The target is a thioesterase domain-containing protein from Moraxellaceae.

Target sequence: MNLQAQQITTLISQSVPLSDMQGFFVDSINLPEVCCVLPFKSSQIRHGNTISGPILMAMADAAMYALMLAVDEKNLASVTRDFQIHFLSRPAAQDLTAMAYLVKDSTKHALMRVEILSGKKLVAHATGSYAKLG

Starting minibinder sequence: MRIFRLTLRRRIGGEEVEYNIEVELDEEDKTARVRITTNRGSTVTFEGLPFEEVREVVQAAFDILDQ

Computed backbone of the complex, before any changes:
């Protein structure tokens, strides 16, 4: 893990309130893409031994924040303007990977997408637009 | 299919935020589509959401919208 990814992971861990997100980390930064991992924890499980929708949502949100920070640390103050997530299938009890991609970056806004994978399986797809405050 | 609409008001940081919540239930698939908009123009949308998770995901959506 490079130093930037480690620094961003630390910032996110201080900012994310969900305990079920413990262990989330930025695995790699290759702009316009960031890869994040959420190690599996049994507390993430809900129905049918599958990881719950709130975890997928939190992971997508955290991955978008990680991407914003990778672009510029001053983007920490950005706020969500639009967020959309499709829950495509219920993820098995295993680690999740989020692939965040910067679709458009401007002075005041950023548009991103996130694919969340369970192994090779796409389990959720999210898009979001963020307003930059700083 | 059933569609529910409601308006909810919450006080966040000394400001009142109005949420317009639209829930569309697909009873055949047992999934929901949820759209939440605020009086400030922010929007969160969920599609393919299992019925049993609607409440928890809506709560998580407020966390995103209340940033």
């Amino acid at each position: 893990m490079n130093l930037q990814a480690q620094q961003i992971t630390t910032l996110i861990s201080q900012s994310v309130p969900l305990s079920d997100m413990q262990g989330f980390f930025v695995d790699s930064i290759n702009l316009p893409e960031v890869c994040c991992v959420l190690p599996f924890k049994s507390s993430q499980i809900r129905h049918g031994n599958t990881i719950s929708g709130p975890i997928l949502m939190a992971m997508a949100d955290a991955a978008m924040y990680a991407l914003m920070l990778a672009v510029d640390e001053k983007n920490l103050a950005s706020v969500t303007r639009d967020f959309q997530i499709h829950f495509l299938s219920r993820p098995a009890a295993q680690d999740l990977t989020a692939m965040a991609y910067l679709v458009k970056d401007s002075t005041k806004h950023a548009l991103m997408r996130v694919e969340i994978l369970s192994g090779k399986k796409l389990v959720a797809h999210a898009t979001g637009s963020y307003a930059k405050l700083g | 299919m059933r569609i529910f609409r409601l308006t909810l008001r919450r006080r966040i940081g000394g400001e009142e935020v109005e949420y317009n919540i639209e829930v569309e239930l697909d009873e055949e698939d047992k999934t929901a589509r949820v759209r939440i908009t605020t009086n400030r123009g922010s929007t969160v949308t969920f599609e393919g959401l299992p019925f049993e998770e609607v409440r928890e995901v809506v709560q998580a959506a407020f966390d995103i919208l209340d940033q």

Every structure and binding effect described here is a computer prediction, with no measurement behind it.

The first trial mutates binder threonine 45 to methionine and phenylalanine 46 to tyrosine, with the starting design as the template. Both lie on the binder's fourth strand, where Thr45 pairs its backbone with target Phe83 and Ile85 and touches Gln84, and Phe46 rests against target Met57, Ile85 and Phe87. The mutant is a poorer predicted binder and is discarded. It cannot be placed reliably on the target, so the cause is unclear.

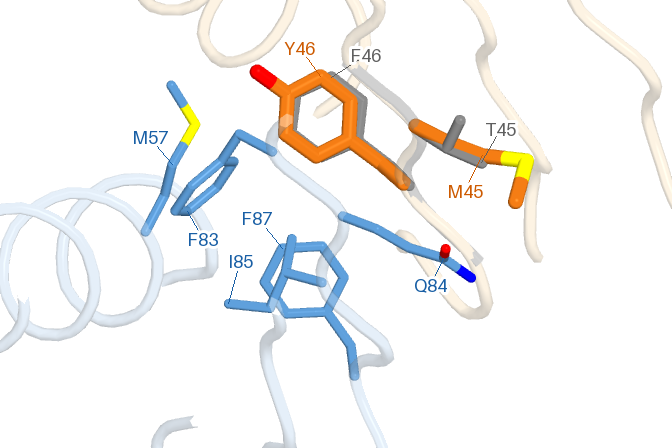
Threonine 45 to methionine and phenylalanine 46 to tyrosine, with old side chains gray, new ones orange, and target Met57, Phe83, Gln84, Ile85 and Phe87 blue. The close-ups each come from a single predicted structure, whose polar contacts are dashed; the text counts only contacts that most of the models share.

Trial 2 changes threonine 43 to alanine on the strand and isoleucine 64 to methionine on the binder's helix. Thr43 makes backbone hydrogen bonds with target Arg81 and Phe83, while Ile64 contacts target Met57, Asp61, Thr80 and Phe83. The pair is predicted to be neutral, and the template stays. Those contacts all persist, although binder Glu47 loses a hydrogen bond to target His86. Backbone pairing probably does not need this threonine, and methionine seems an adequate hydrophobic substitute.

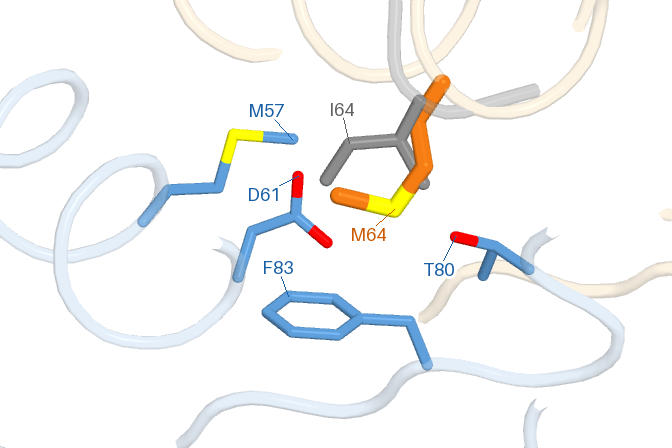
Isoleucine 64 to methionine, beside target Met57, Asp61, Thr80 and Phe83.

Trial 3 takes proline 50 to aspartate and glutamine 67 to arginine. Pro50 leans on target Arg90, and Gln67, the binder's C-terminal residue, only grazes target Asp61, Val79 and Thr80. The result is a better predicted binder and becomes the template. Asp50 forms a salt bridge with target Arg90, while Arg67 forms one with target Asp61 and touches Tyr65. Either charge pair, or both, may supply the gain.

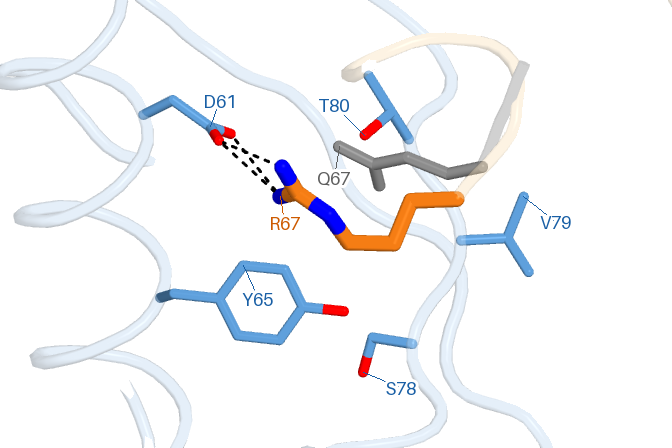
Glutamine 67 to arginine, near target Asp61, Tyr65, Val79 and Thr80.

In trial 4, the mutations are serine 42 to tyrosine and glutamate 52 to glutamine. Ser42 hydrogen-bonds from the strand to the backbone of target Thr80, and Glu52 from the helix to target His47. These changes are predicted to impair binding and are dropped. Gln52 preserves its contact, whereas Tyr42 trades the hydrogen bond for packing against target Arg81. A bulky ring may fit poorly at this end of the strand.

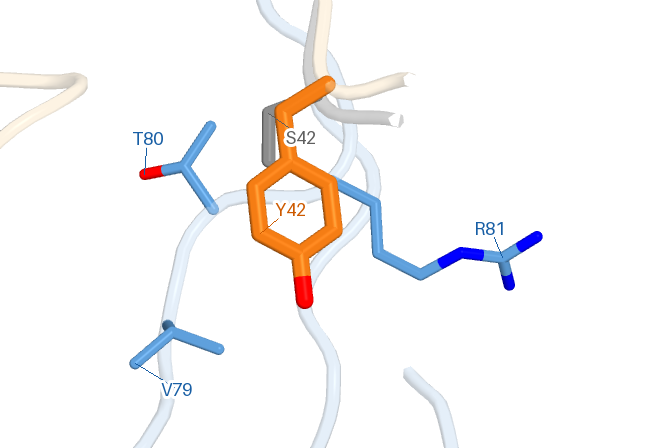
Serine 42 to tyrosine, with target Val79, Thr80 and Arg81.

Trial 5 changes threonine 45 to isoleucine and glutamate 53 to aspartate. Thr45 lies against target Gln84, and Glu53, on the helix, touches target Ser52 and hydrogen-bonds to the backbone of Gly53. The combination is predicted to be beneficial, and both mutations enter the template. Ile45 retains the strand contacts, Asp53 keeps the hydrogen bond and meets target Pro54, and binder Glu56 and Ala60 now reach target Pro54 and Met57, respectively. Isoleucine preserves the beta-branching that suits a strand, while the shorter acid may let the helix settle closer.

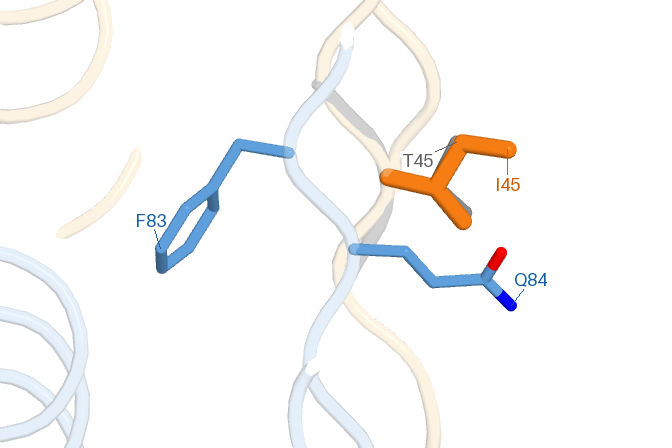
Threonine 45 to isoleucine, opposite target Phe83 and Gln84.

Trial 6 combines glutamate 47 to aspartate with glycine 48 to asparagine. Glu47 pairs its backbone with target Ile85 and Phe87 and rests on His86, while Gly48 only brushes target Phe87. This gives a poorer predicted binder, which is set aside. Asp47 adds a hydrogen bond to target His86 and Asn48 one to the backbone of target Phe87, so the contacts do not explain the loss. Position 48 may need glycine's conformational freedom.

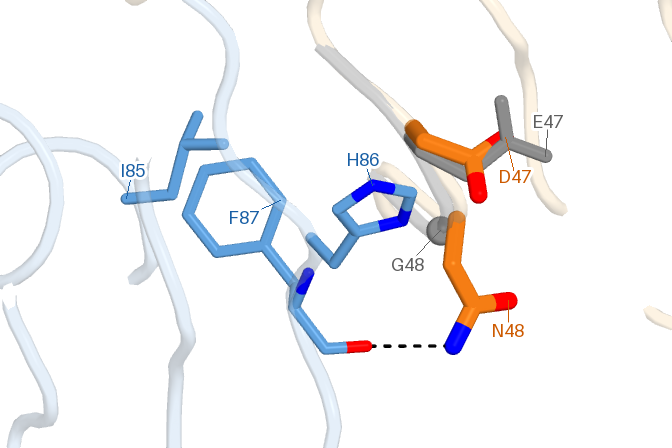
Glutamate 47 to aspartate and glycine 48 to asparagine, along target Ile85, His86 and Phe87.

Trial 7 mutates serine 42 to histidine and valine 44 to glutamate. Ser42 bonds to the backbone of target Thr80, and Val44 sits against target Phe83. The pair is predicted to be strongly deleterious and is rejected. The binder adopts a different pose, in which neither new residue holds a lasting contact. Placing a charge against the phenylalanine ring is a plausible cause.

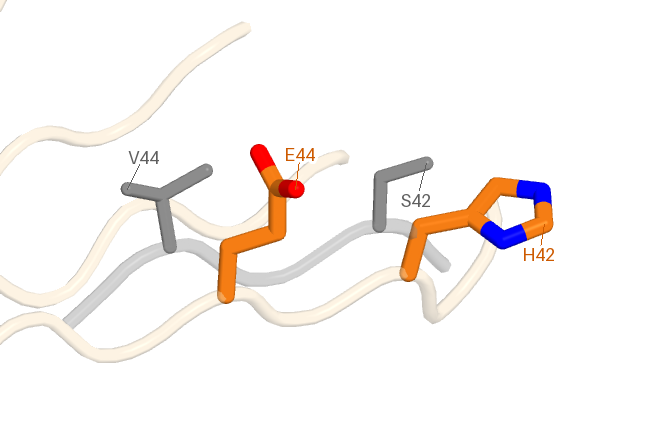
Serine 42 to histidine and valine 44 to glutamate, with the template overlaid on the mutant's pose.

Trial 8 takes isoleucine 45 to glutamate and leucine 49 to asparagine. The old side chains touch target Gln84 and Phe87, respectively. The mutant is a much poorer predicted binder, so the template stands. No dependable pose emerges, but replacing hydrophobic strand residues with polar ones probably undermines their packing.

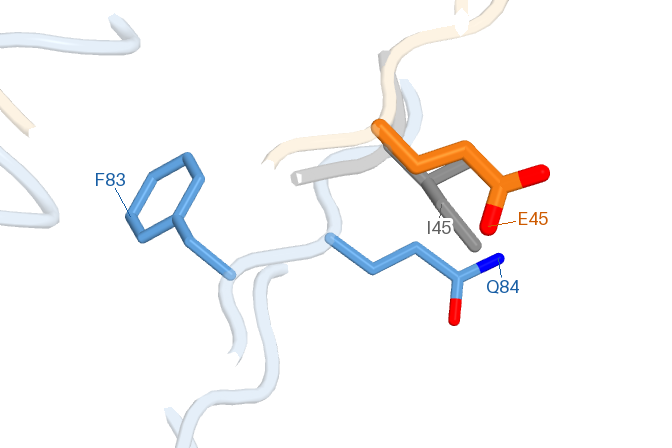
Isoleucine 45 to glutamate, near target Phe83 and Gln84.

In trial 9, the mutations are aspartate 50 to glutamine and aspartate 53 to lysine. Asp50 pairs with target Arg90, and Asp53 contacts target Gly53 and Pro54. Together they are predicted to impair binding severely, and neither is kept. The binder's placement is uncertain, though removing two acids and adding a base is likely unfavorable near target Arg46 and Arg90.

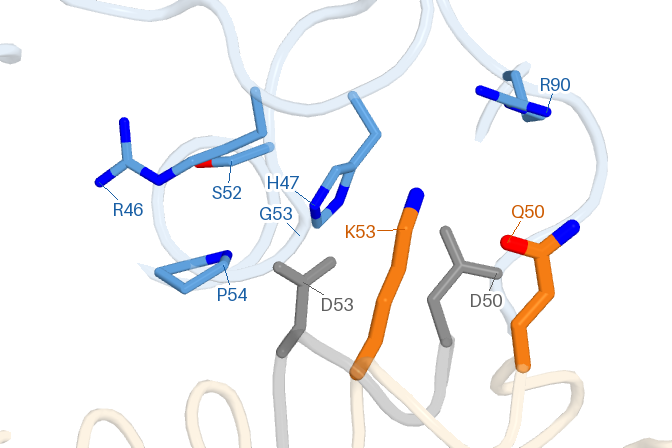
Aspartate 50 to glutamine and aspartate 53 to lysine, with target Arg46, Gly53, Pro54 and Arg90.

Trial 10 changes leucine 49 to valine and aspartate 50 to alanine. Leu49 rests on target Phe87, next to the salt bridge from Asp50 to target Arg90. The pair is predicted to be deleterious and is dropped. Val49 still reaches the ring, but Ala50 scarcely meets the arginine, making the lost salt bridge the likelier cause.

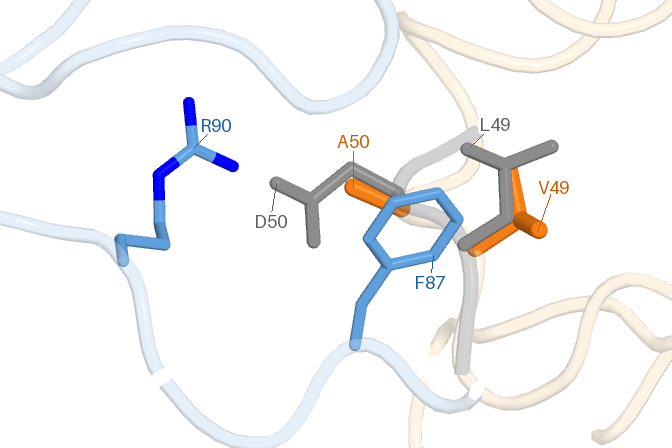
Leucine 49 to valine and aspartate 50 to alanine, beside target Phe87 and Arg90.

Trial 11 mutates isoleucine 45 to histidine and leucine 49 to phenylalanine, again replacing the side chains against target Gln84 and Phe87. A much poorer predicted binder results, and the template is unchanged. Both contacts survive, Phe49 adds a backbone hydrogen bond to target Arg90, and binder Val57 reaches target Met57, but binder Asp53 loses its bond to target Gly53. The larger ring at 49 may nudge the helix, and histidine may support the strand less well.

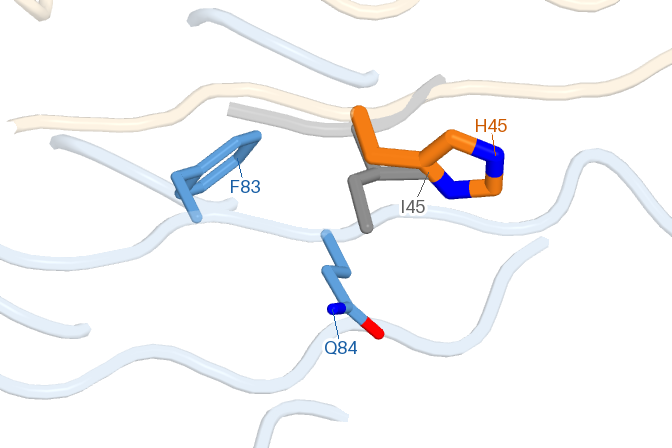
Isoleucine 45 to histidine, opposite target Phe83 and Gln84.

Trial 12 pairs leucine 49 to isoleucine with arginine 67 to lysine. Leu49 contacts target Phe87, and Arg67 bridges to target Asp61. The mutations are predicted to impair binding greatly and are discarded. Both interactions remain, and binder Asp53 even gains a salt bridge with target Arg46, so the contacts offer no explanation. Lysine may be a poor substitute for arginine's broad hydrogen-bonding group.

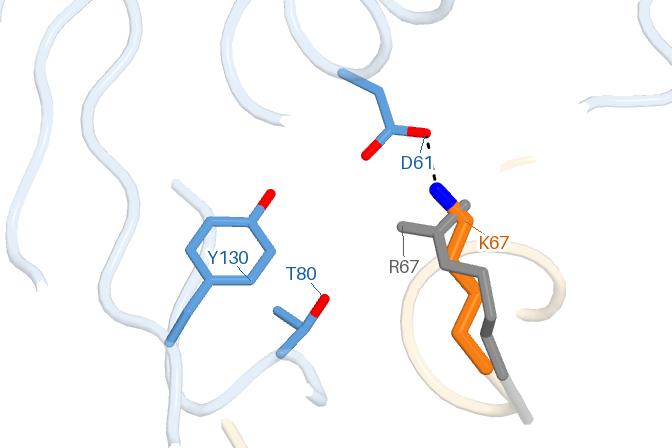
Arginine 67 to lysine, near target Asp61, Thr80 and Tyr130.

Trial 13 takes glutamate 47 to aspartate and alanine 60 to methionine. Glu47 lies against target His86, and Ala60, on the helix, against target Met57. This pair is predicted to improve binding and is carried forward. Asp47 hydrogen-bonds to the histidine, while Met60 spreads over target Pro54, Met57 and Ala58. Methionine plausibly fills space that alanine leaves open. Since Asp47 also appears in trial 6, the loss there more likely involves Asn48.

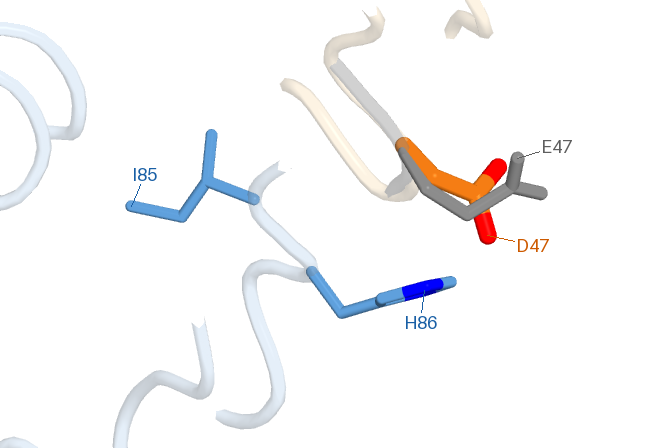
Glutamate 47 to aspartate, with target Ile85 and His86.

Trial 14 changes isoleucine 45 to leucine and valine 57 to phenylalanine. Ile45 touches target Gln84, and Val57 faces target Pro54 from the helix. The mutant is a far poorer predicted binder and is not retained. Leu45 keeps the strand contacts, and Phe57 reaches target Gly53, Pro54, Met57 and Phe87, but binder Phe46 leaves target Phe87 and binder Asp53 loses its bond to target Gly53. The new ring probably crowds its neighbors, and losing beta-branching at 45 may contribute.

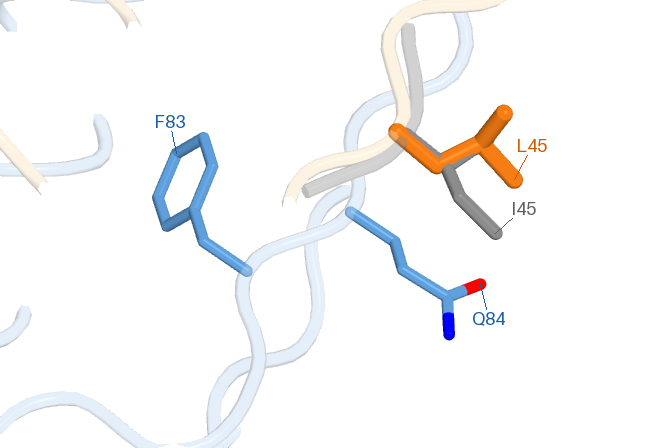
Isoleucine 45 to leucine, beside target Phe83 and Gln84.

In trial 15, the mutations are methionine 60 to tyrosine and isoleucine 64 to serine. Met60 covers target Pro54, Met57 and Ala58, and Ile64 covers target Met57, Thr80 and Phe83. The change is predicted to be highly deleterious, leaving the template as it is. Tyr60 touches target Leu18, Met57 and Ala58 and hydrogen-bonds to Asp61, which Ser64 only skims. The new bond probably cannot make up for the hydrophobic packing lost at 64.

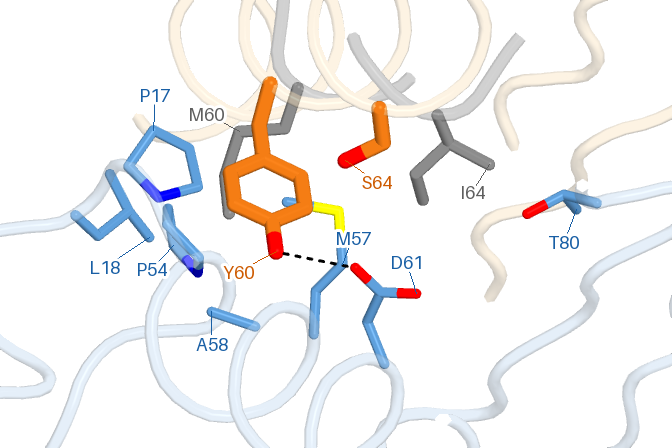
Methionine 60 to tyrosine and isoleucine 64 to serine, among target Leu18, Pro54, Met57, Ala58, Asp61 and Thr80.

Trial 16 mutates leucine 49 to isoleucine and valine 57 to glycine. Leu49 rests on target Phe87, and Val57 on target Pro54. The design is a better predicted binder and takes over as the template. Ile49 now touches both, while Gly57 makes little contact. Binder Ile64 and Arg67 gain hydrogen bonds to target Thr80 and Tyr130, respectively, although binder Phe46 leaves target Phe83 and Ile85 and binder Asp47 loses its bond to target His86. Glycine may make room for isoleucine, which does not reach the proline in trial 12.

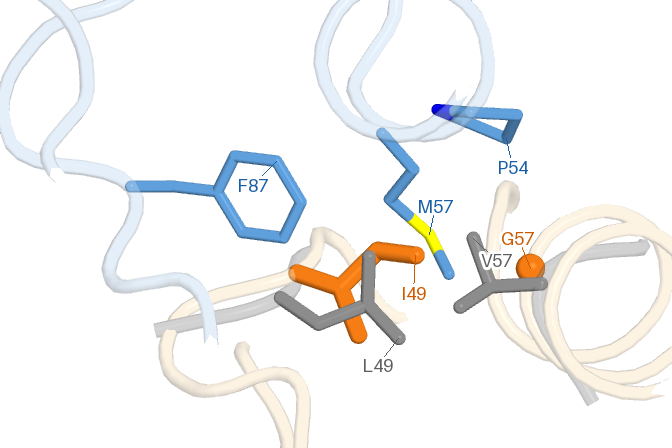
Leucine 49 to isoleucine and valine 57 to glycine, near target Pro54, Met57 and Phe87.

Trial 17 combines threonine 43 to glycine with aspartate 47 to tyrosine. Both old residues pair with the target's strand, and Asp47 also touches target His86. The mutations are predicted to impair binding and are dropped. Pairing persists and Tyr47 adds contact with target Gln84, but binder Ser42 shifts from target Thr80 to Arg81, and binder Ile49 loses target Pro54. Glycine may loosen the strand.

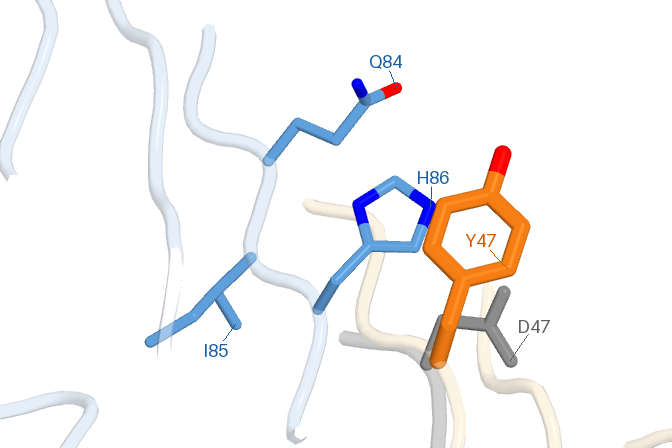
Aspartate 47 to tyrosine, along target Gln84, Ile85 and His86.

Trial 18 changes serine 42 to glutamate and threonine 43 to serine. Ser42 bonds to target Thr80, and Thr43 pairs with target Arg81 and Phe83. Predicted binding is essentially unchanged, so the template stays. Ser43 maintains the pairing, Glu42 only grazes target Thr80 and Arg81, and binder Ile64 picks up target Met57. The Ser42 hydrogen bond therefore seems dispensable.

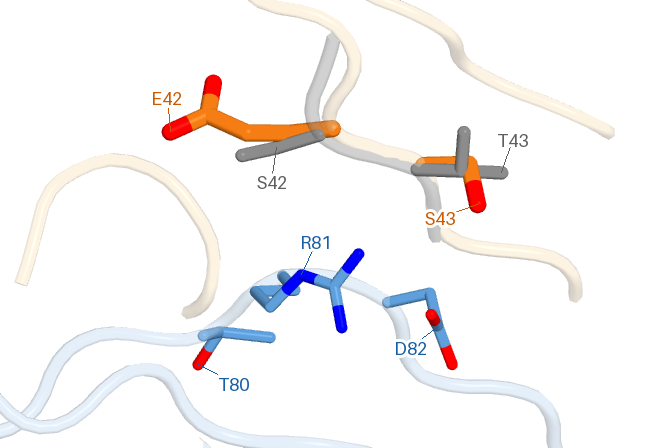
Serine 42 to glutamate and threonine 43 to serine, with target Thr80, Arg81 and Asp82.

Trial 19 takes aspartate 47 to glycine and aspartate 50 to glutamate. Asp47 lies against target His86, and Asp50 bridges to target Arg90. The pair is predicted to be strongly deleterious and is rejected. Gly47 keeps its backbone bonds but loses the histidine contact, while Glu50 retains the salt bridge. Lost packing and a more flexible strand are likely causes, though the longer acid may also matter.

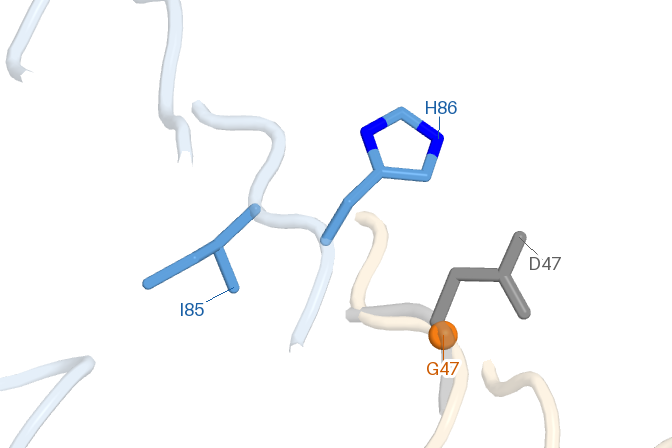
Aspartate 47 to glycine, beside target Ile85 and His86.

The best design is the template from trial 16, a far better predicted binder than the start, with a confidently modelled interface. Its new residues are Ile45, Asp47, Ile49, Asp50, Asp53, Gly57, Met60 and Arg67.

Final sequence: MRIFRLTLRRRIGGEEVEYNIEVELDEEDKTARVRITTNRGSTVIFDGIDFEDVREGVQMAFDILDR

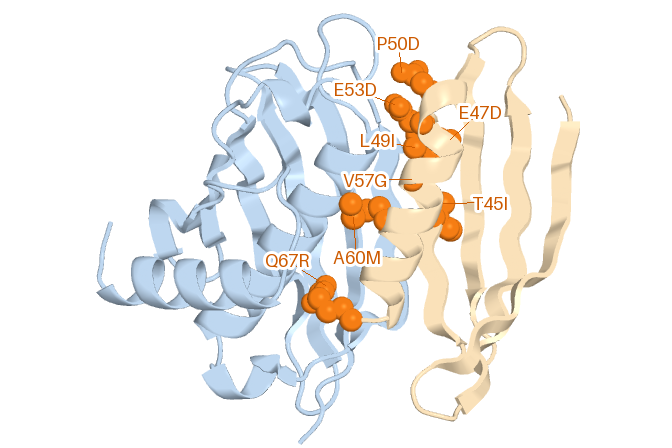
The whole final complex, with the target pale blue, the binder pale orange and the side chains that differ from the start as orange spheres.

The predictions favor a binder whose strand pairs with target Arg81 to Phe87 through the backbone of positions 43, 45 and 47. Because mutations come in pairs, individual side-chain preferences are inferences. Along the strand, they point to hydrophobic residues at 44, 46 and 49 against target Phe83, Met57 and Phe87, a beta-branched residue at 45, and an acid at 47 beside target His86. On the helix, they favor aspartate at 53 near target Pro54, methionine at 60 over target Met57 and Ala58, isoleucine or methionine at 64, and glycine at 57 alongside isoleucine at 49. Complementary charges flank this core, with binder Asp50, Glu56 and Arg67 meeting target Arg90, Arg46 and Asp61, respectively.

The predictions disfavor designs with polar replacements at binder positions 44, 45, 49 or 64, glycine at 43 or 47, asparagine at 48, or new rings at 42, 49 or 57. They also argue against losing the acids at 50 and 53, and against assuming that lysine can stand in for arginine at 67.